Mutating a minibinder against a Phaeodactylibacter ATP-binding cassette protein

The target was an ATP-binding cassette domain-containing protein from Phaeodactylibacter sp., possibly a single domain of it.

Target sequence: MLSIYNLSVSYGDHQVLKGASLEVRPGDIHGVLGMNGAGKTTFFEAIYGRVNRLAGDCTLEGLPVQRSDIAYLETESFFYPMLTGKEHLRLCAVSNRGFDIDGWNKLFQLPLSQLSDTYSSGMKQKLALMGALATGRRVLILDEPFNGIDLESSEVLYQVLNHLRSQGRYILLSSHIMETLTNTCDAISYLQGGLFVRTYAKEAYPDMQLQIRKSLQGKIGNLLEGLQ

Starting binder sequence: DDDDDDDDDDDVKDLLKIFPEKLFKMKFGKKFKKVIKKLKFDDDDNIEQIVKKQVKAFQKVAKKAKDDPEDKKEVKRITNFLFFIIPVDV

A model of the two together, with the target as the first chain:
């Protein structure tokens, strides 16, 4: 089990996470739902160890989680402009020599011999996903992986995630769009105000959608009261 | 079929060793040239040692880039990619 307990993060006087907790079972796809700016990226970066924590523990099967356990797919991935797609993947697979680049590329269909800076944004997202796979790590953290991708790339991503689920990997992904997560995830945790308000199992997704819609409608209605 | 692991390791080491000078010349021109030229690799360095030396050098570059937020941000993005490849303690 991947366990995050009481994770707290501040940037100066601004506390972004105020004791956020969740658990991810092996072979589950766990979603983090939240508005843009709710702290989803900060939550992932704190687990990955990129930002300092005020408090909290992250454990994988009872041991402190390490960066070497995690493949972190960021919202915008970095690519060296002078490398081909294949060279990029060779770097990502440096600790996973068994990664079959050509075999996986039958699915991704990237022009691996071309420089990655010639790739479209959709192709760069595919390359980044493939790079995360190439690391061979047990925990995948994907920050807004469905955002701004076309239908074909979304289907590739869905099929890859299901494949990794069947392998018993730990998968944690975020979205600000409820439907993206309800279509993909086995459980969804809603991040608001620096805390996980509730974690919803699959059977509770209709209740989640109603509760969040009601909360937003109330806030919007209050704001509109003062307008002409 | 090109399944030779020794060739793959040498190719990756060569890619990593040329990254700092070529990449920084492209991104920053002559900025930080002195720090990057001091970066040296031994012939028997493994990939982790190569990454660790680069991360240490780039953290020094980030400190020197404090007066230019865009330079500092770009150096951090480069460093974060190295941590993604090989998470080293520095």

All structures and binding effects described here were predicted by computation, and none was measured.

1. Binder Ile78, on helix 4, was changed to Met, and loop residue Pro87 to Trp. Ile78 had packed on target Phe78, and Pro87 on target Arg67 and Ser68. The mutant was predicted to bind far worse than its parent, the starting design, and was dropped. It could not be placed on the target with confidence. Losing a branched side chain or replacing a rigid proline with a bulky ring could each have spoiled the fit.

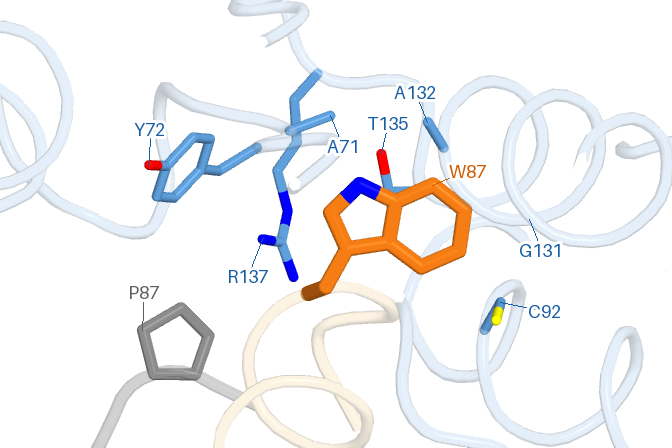
Pro87 to Trp overlaid on the parent's pose near target Ala71, Tyr72 and Arg137, with the old side chain gray, the new one orange and target residues blue. The close-ups each come from a single predicted structure, whose polar contacts are dashed; the text goes by what most predictions agree on, which may be fewer bonds.

2. Binder Lys22 to Arg altered a helix 1 residue that had only grazed target Met82. Built from the parent, this mutant was predicted to be neither stronger nor weaker, and was not kept. Arg22 packed on Met82 while binder Leu23 lost it, so one contact may simply have replaced another.

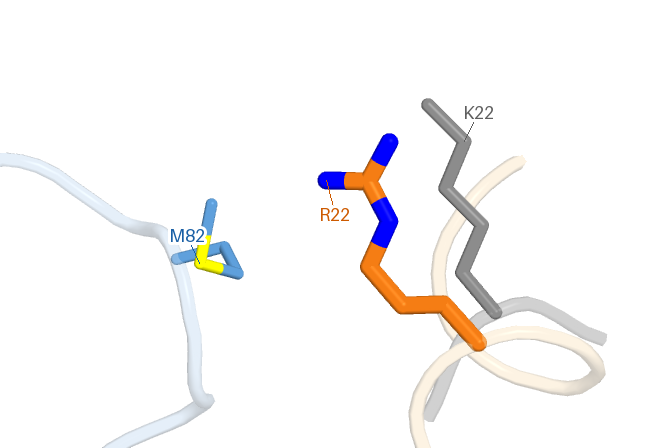
Lys22 to Arg beside target Met82.

3. Binder Asp9, which formed a salt bridge from helix 1 to target Arg97, became Tyr. The predicted outcome was a wash, and Asp9 stayed. The ring lay against target Val94 and Arg97, perhaps making up in packing for the lost charge pair.

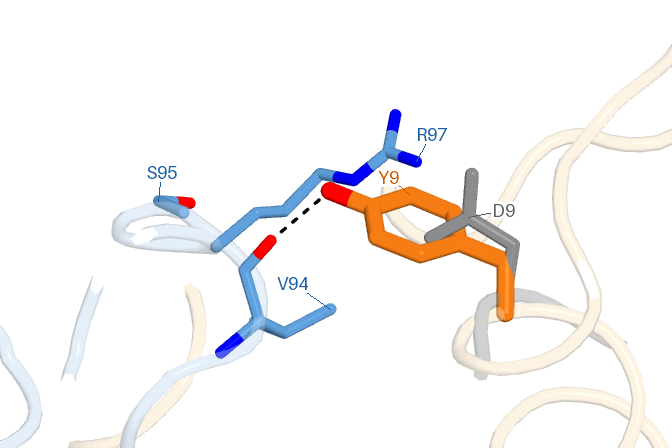
Asp9 to Tyr with target Val94, Ser95 and Arg97.

4. Binder Arg77 to Trp replaced a helix 4 side chain resting on target Phe78. Predicted binding went down, and the mutation was discarded. Trp77 packed on target Glu76 and Phe78, while binder Leu23 lost target Met82. A flexible, positive side chain probably suited the acidic Glu76 better than a rigid, neutral ring did.

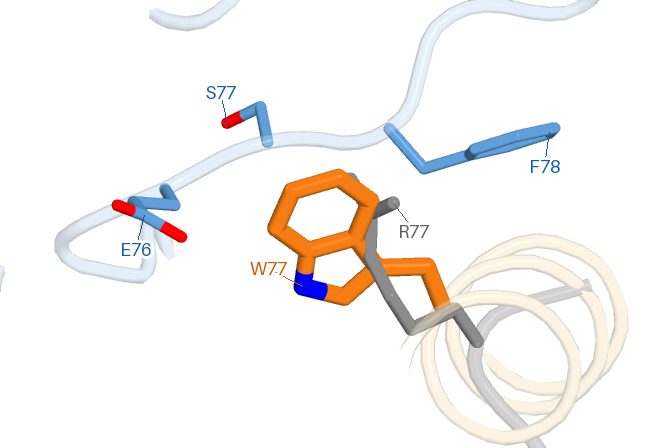
Arg77 to Trp with target Glu76, Ser77 and Phe78.

5. Binder Phe84, on helix 4, became Glu. Its ring had packed on target Cys92, Gly131 and Thr135, and its backbone had hydrogen-bonded to target Arg137. The mutant was predicted to bind worse and was set aside. The backbone bond survived, but the side-chain packing vanished. A carboxylate is costly to take out of water and was probably a poor match for this largely nonpolar patch.

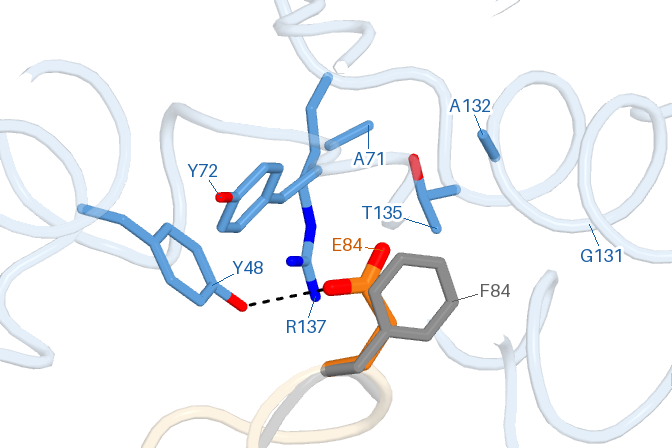
Phe84 to Glu near target Gly131, Thr135 and Arg137.

6. Binder Phe19 to Leu changed a helix 1 residue packed on target Tyr80, Leu83 and Leu91. The mutant was the stronger binder in the prediction and became the parent. Leu19 kept Tyr80 and Leu83 and traded Leu91 for target Met82. Binder Leu23 reached target Phe78, while binder Ile85 lost target Val94. A smaller side chain that was still hydrophobic may have let the helix settle more comfortably.

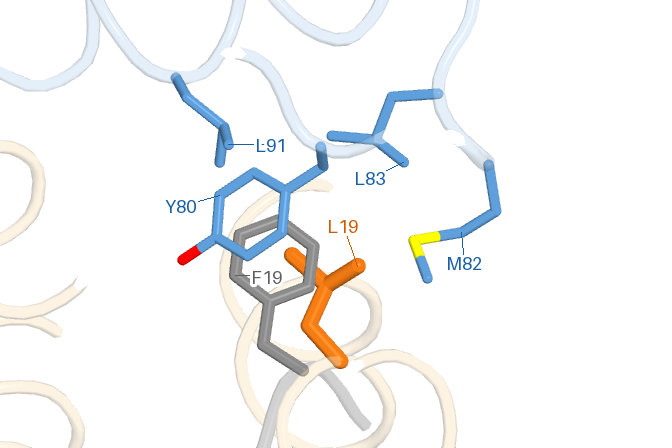
Phe19 to Leu among target Tyr80, Met82, Leu83 and Leu91.

7. Binder Asp9, now both packing on and salt-bridging target Arg97, became Glu. Against the new parent, the modelled result was a draw, so Asp9 remained. Glu9 kept the salt bridge without the packing, and its extra length apparently offered nothing.

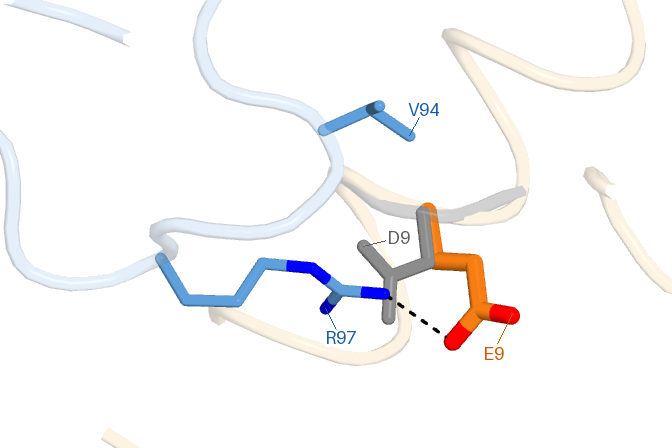
Asp9 to Glu with target Val94 and Arg97.

8. Binder Asp9 to Val was combined with Leu15 to Asn. Asp9 had paired with target Arg97, and Leu15 had packed on target Glu87 and Leu91. Predicted binding moved neither up nor down, and the parent stood. Val9 only brushed Arg97, Asn15 only brushed target Leu83 and Glu87, and binder Phe81 lost Leu91. That these losses were tolerated suggested that the early part of helix 1 carried little of the load.

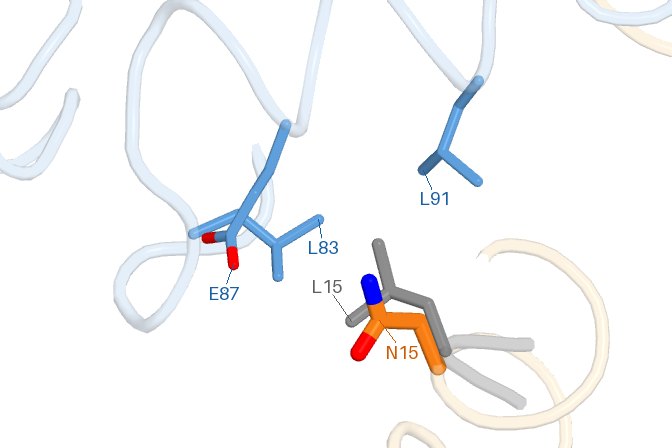
Leu15 to Asn with target Leu83, Glu87 and Leu91.

9. Binder Glu74 to Leu and Arg77 to Lys were made together on helix 4. Glu74 had scarcely reached target Phe78, while Arg77 had packed on it and hydrogen-bonded to the backbone of target Ser77. The mutant was predicted to bind better and became the parent. Both new residues packed on Phe78, and Lys77 formed a salt bridge with target Glu76. On helix 1, Leu19 exchanged target Met82 for Leu91, and Lys22 hydrogen-bonded to the Met82 backbone. Removing a negative charge near Glu76, covering the aromatic ring and adding a charge pair could all have helped, so neither mutation could be credited alone.

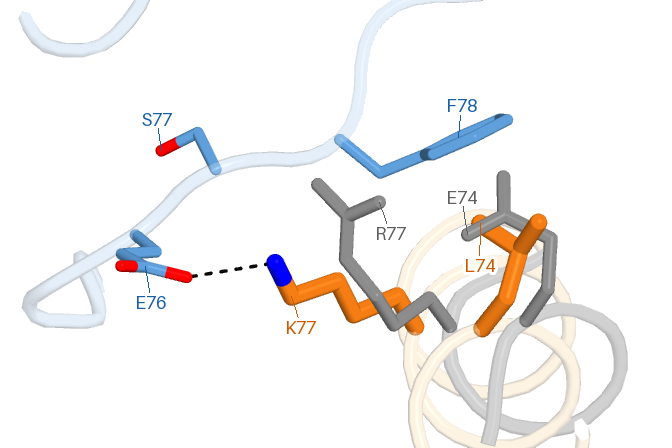
Glu74 to Leu and Arg77 to Lys with target Glu76, Ser77 and Phe78.

10. Binder Leu74, resting on target Phe78, was shortened to Val. Compared with its parent, the mutant was expected to be no tighter and no looser, and Leu74 stayed. Val74 made no lasting target contact, and binder Phe84 lost target Gly131 and Ala132. Touching Phe78 from position 74 therefore seemed dispensable.

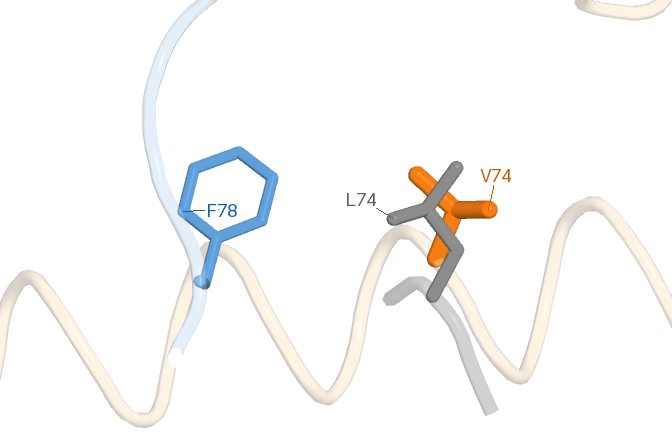
Leu74 to Val beside target Phe78.

11. Binder Ile78, also packed on target Phe78, became Glu. The predicted outcome was a large loss, and the mutation was rejected. No reliable bound arrangement emerged. Setting a charge against the aromatic ring probably broke a key hydrophobic contact. The Met mutant had also fared badly, hinting that shape mattered too, although it had carried a second mutation.

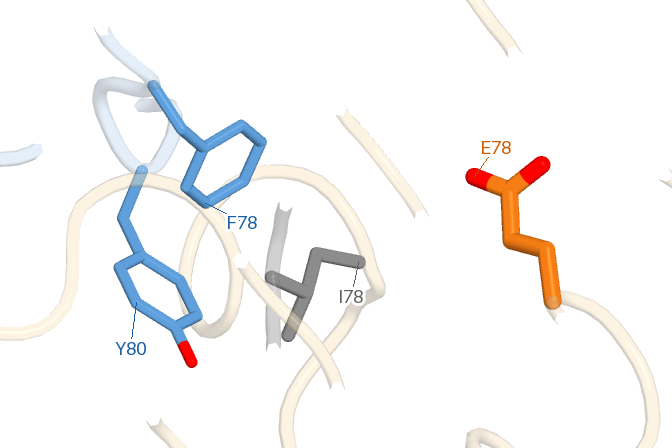
Ile78 to Glu overlaid on the parent's pose, with target Phe78 and Tyr80.

12. Binder Val12 to Leu was paired with Lys77 to Arg. Val12 had packed on target Val94, and Lys77 had engaged target Glu76 and Phe78. Predicted binding stayed level, and neither mutation was kept. Leu12 added target Arg97, while Arg77 kept Phe78 and swapped the salt bridge for a hydrogen bond to the target Ser77 backbone. Either positive residue seemed workable at 77, unless Leu12 had masked a cost.

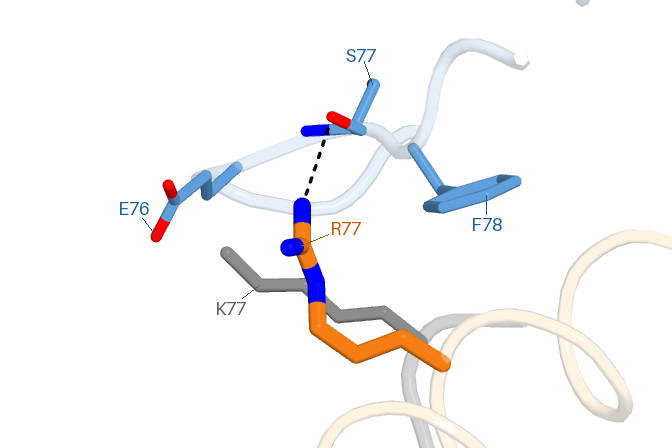
Lys77 to Arg with target Glu76, Ser77 and Phe78.

13. Binder Leu15 became Lys, and Leu19 became Arg. Leu15 had packed on target Glu87 and Leu91, and Leu19 on target Tyr80, Leu83 and Leu91. The mutant was predicted to bind far worse and was abandoned. The binder shifted on the target. Lys15 gained a salt bridge with Glu87 and a hydrogen bond to the target Met82 backbone, but Arg19 held no stable contact. Since Asn had been tolerated at 15, a charge at the hydrophobic position 19 was the likelier cause, though it was not tested alone.

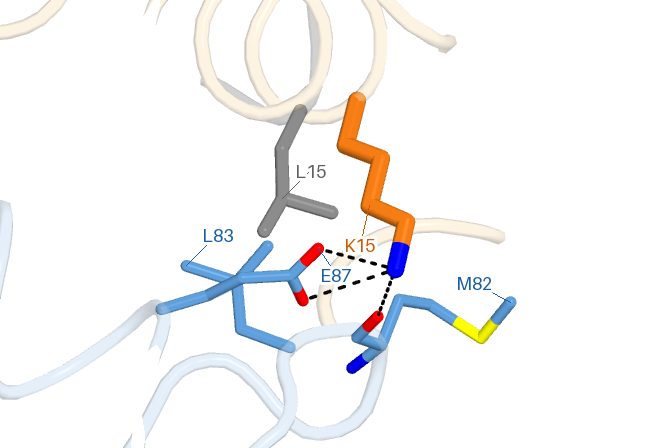
Leu15 to Lys with target Met82, Leu83 and Glu87, the old binder overlaid on the new pose.

14. Binder Asp9 and Asp11, which formed salt bridges with target Arg97 and Arg90 respectively, both became Glu. The mutant was modelled as neither stronger nor weaker, and the aspartates stayed. Both bridges persisted, probably because flexible arginines could accommodate either length of acid. Binder Lys77 lost its bridge to target Glu76 at no evident cost.

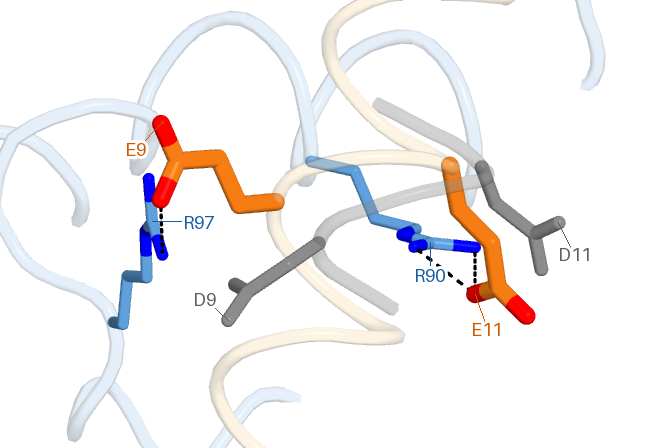
Asp9 to Glu and Asp11 to Glu with target Arg90 and Arg97.

15. Binder Phe28 to Tyr altered a helix 2 residue with no regular target contact. The computed outcome was a loss, and Phe28 was retained. Tyr28 made no steady contact either, yet helix 1 contacts rearranged: Leu19 lost target Leu91, and Lys22 lost its bond to the target Met82 backbone. The added hydroxyl may have disturbed the binder's own packing, but the contacts did not establish a cause.

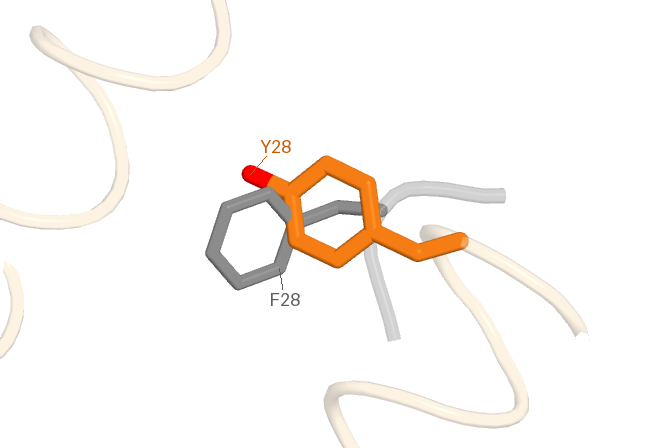
Phe28 to Tyr, the old binder overlaid on the new pose, with no target residue near enough to draw.

16. Binder Leu23 to Ile was combined with Phe83 to Asp. Leu23 had packed on target Tyr80, and Phe83 had lightly touched target Tyr48 and Arg67. Predicted binding showed no clear direction, so the parent was kept. Ile23 added target Pro81 and Met82, and Asp83 made a hydrogen bond to Tyr48 and a salt bridge with Arg67. These gains may have been offset elsewhere, as binder Asp11 lost target Arg90 and binder Leu19 lost target Leu91.

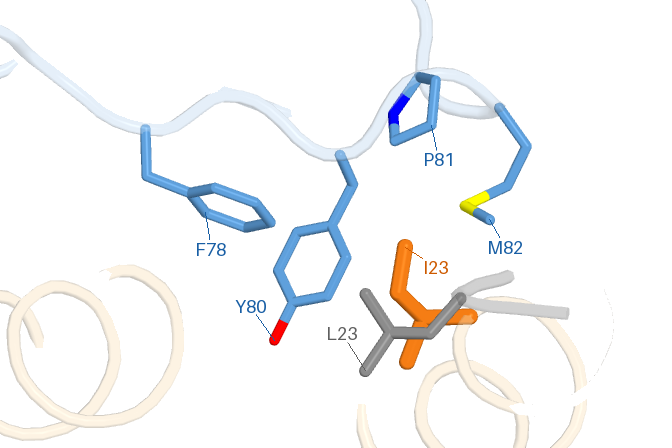
Leu23 to Ile with target Phe78, Tyr80, Pro81 and Met82.

17. Binder Leu19 became Val, and Phe84 became Glu. Leu19 had packed on target Tyr80, Leu83 and Leu91, and Phe84 on target Ala71, Cys92, Gly131, Ala132 and Thr135. The mutant was predicted to bind far worse and was dropped. Val19 traded Leu91 for target Met82. Glu84 kept the backbone bond to target Arg137, but lost the packing and sat near the like charge of target Glu74. Glu84 alone had hurt an earlier parent, so it probably contributed here, while the share of Val19 remained uncertain.

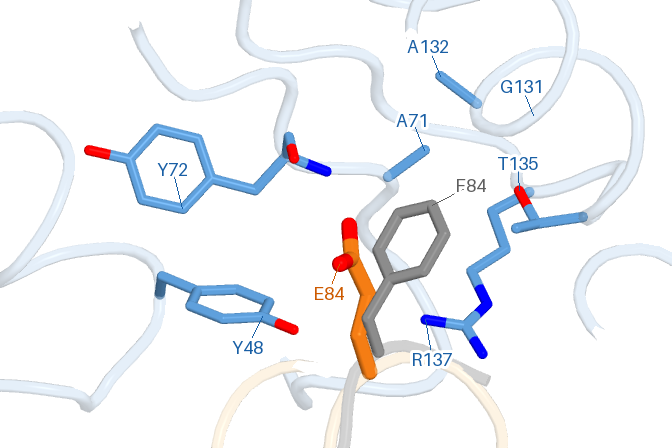
Phe84 to Glu near target Ala71, Gly131, Ala132, Thr135 and Arg137.

The best design was mutant 9, which carried Phe19 to Leu, Glu74 to Leu and Arg77 to Lys. Its interface was modelled with confidence, and it was predicted to bind far better than the starting design.

Final binder sequence: DDDDDDDDDDDVKDLLKILPEKLFKMKFGKKFKKVIKKLKFDDDDNIEQIVKKQVKAFQKVAKKAKDDPEDKKLVKKITNFLFFIIPVDV

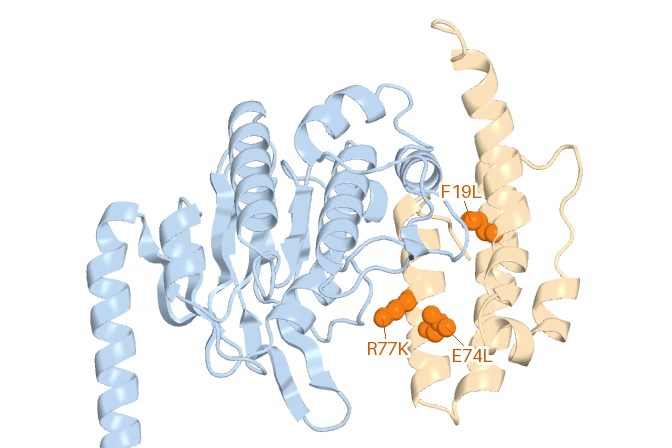
The final complex, with the target pale blue, the binder pale orange and side chains that differ from the start as orange spheres.

Overall, the predictions favored a hydrophobic core presented by binder helices 1 and 4. They favored Ile at 78 against target Phe78, Phe at 84 against the patch around target Cys92, Gly131 and Thr135, and Leu over Phe at 19 against target Tyr80, Leu83 and Leu91. Binder Phe81 and Ile85 also packed on this surface but were never mutated. Near target Glu76 and Phe78, the predictions favored a small or medium hydrophobic residue at binder position 74 together with Lys or Arg at 77.

Binder positions 9, 11, 12, 15, 22, 23 and 83 tolerated some substitutions, and extra contacts there brought no predicted gain. The predictions argued against Glu at 78 or 84, Trp at 77 and Tyr at 28, even though that position lay off the interface. They also disfavored Lys15 with Arg19, and Met78 with Trp87, each tested only as a pair.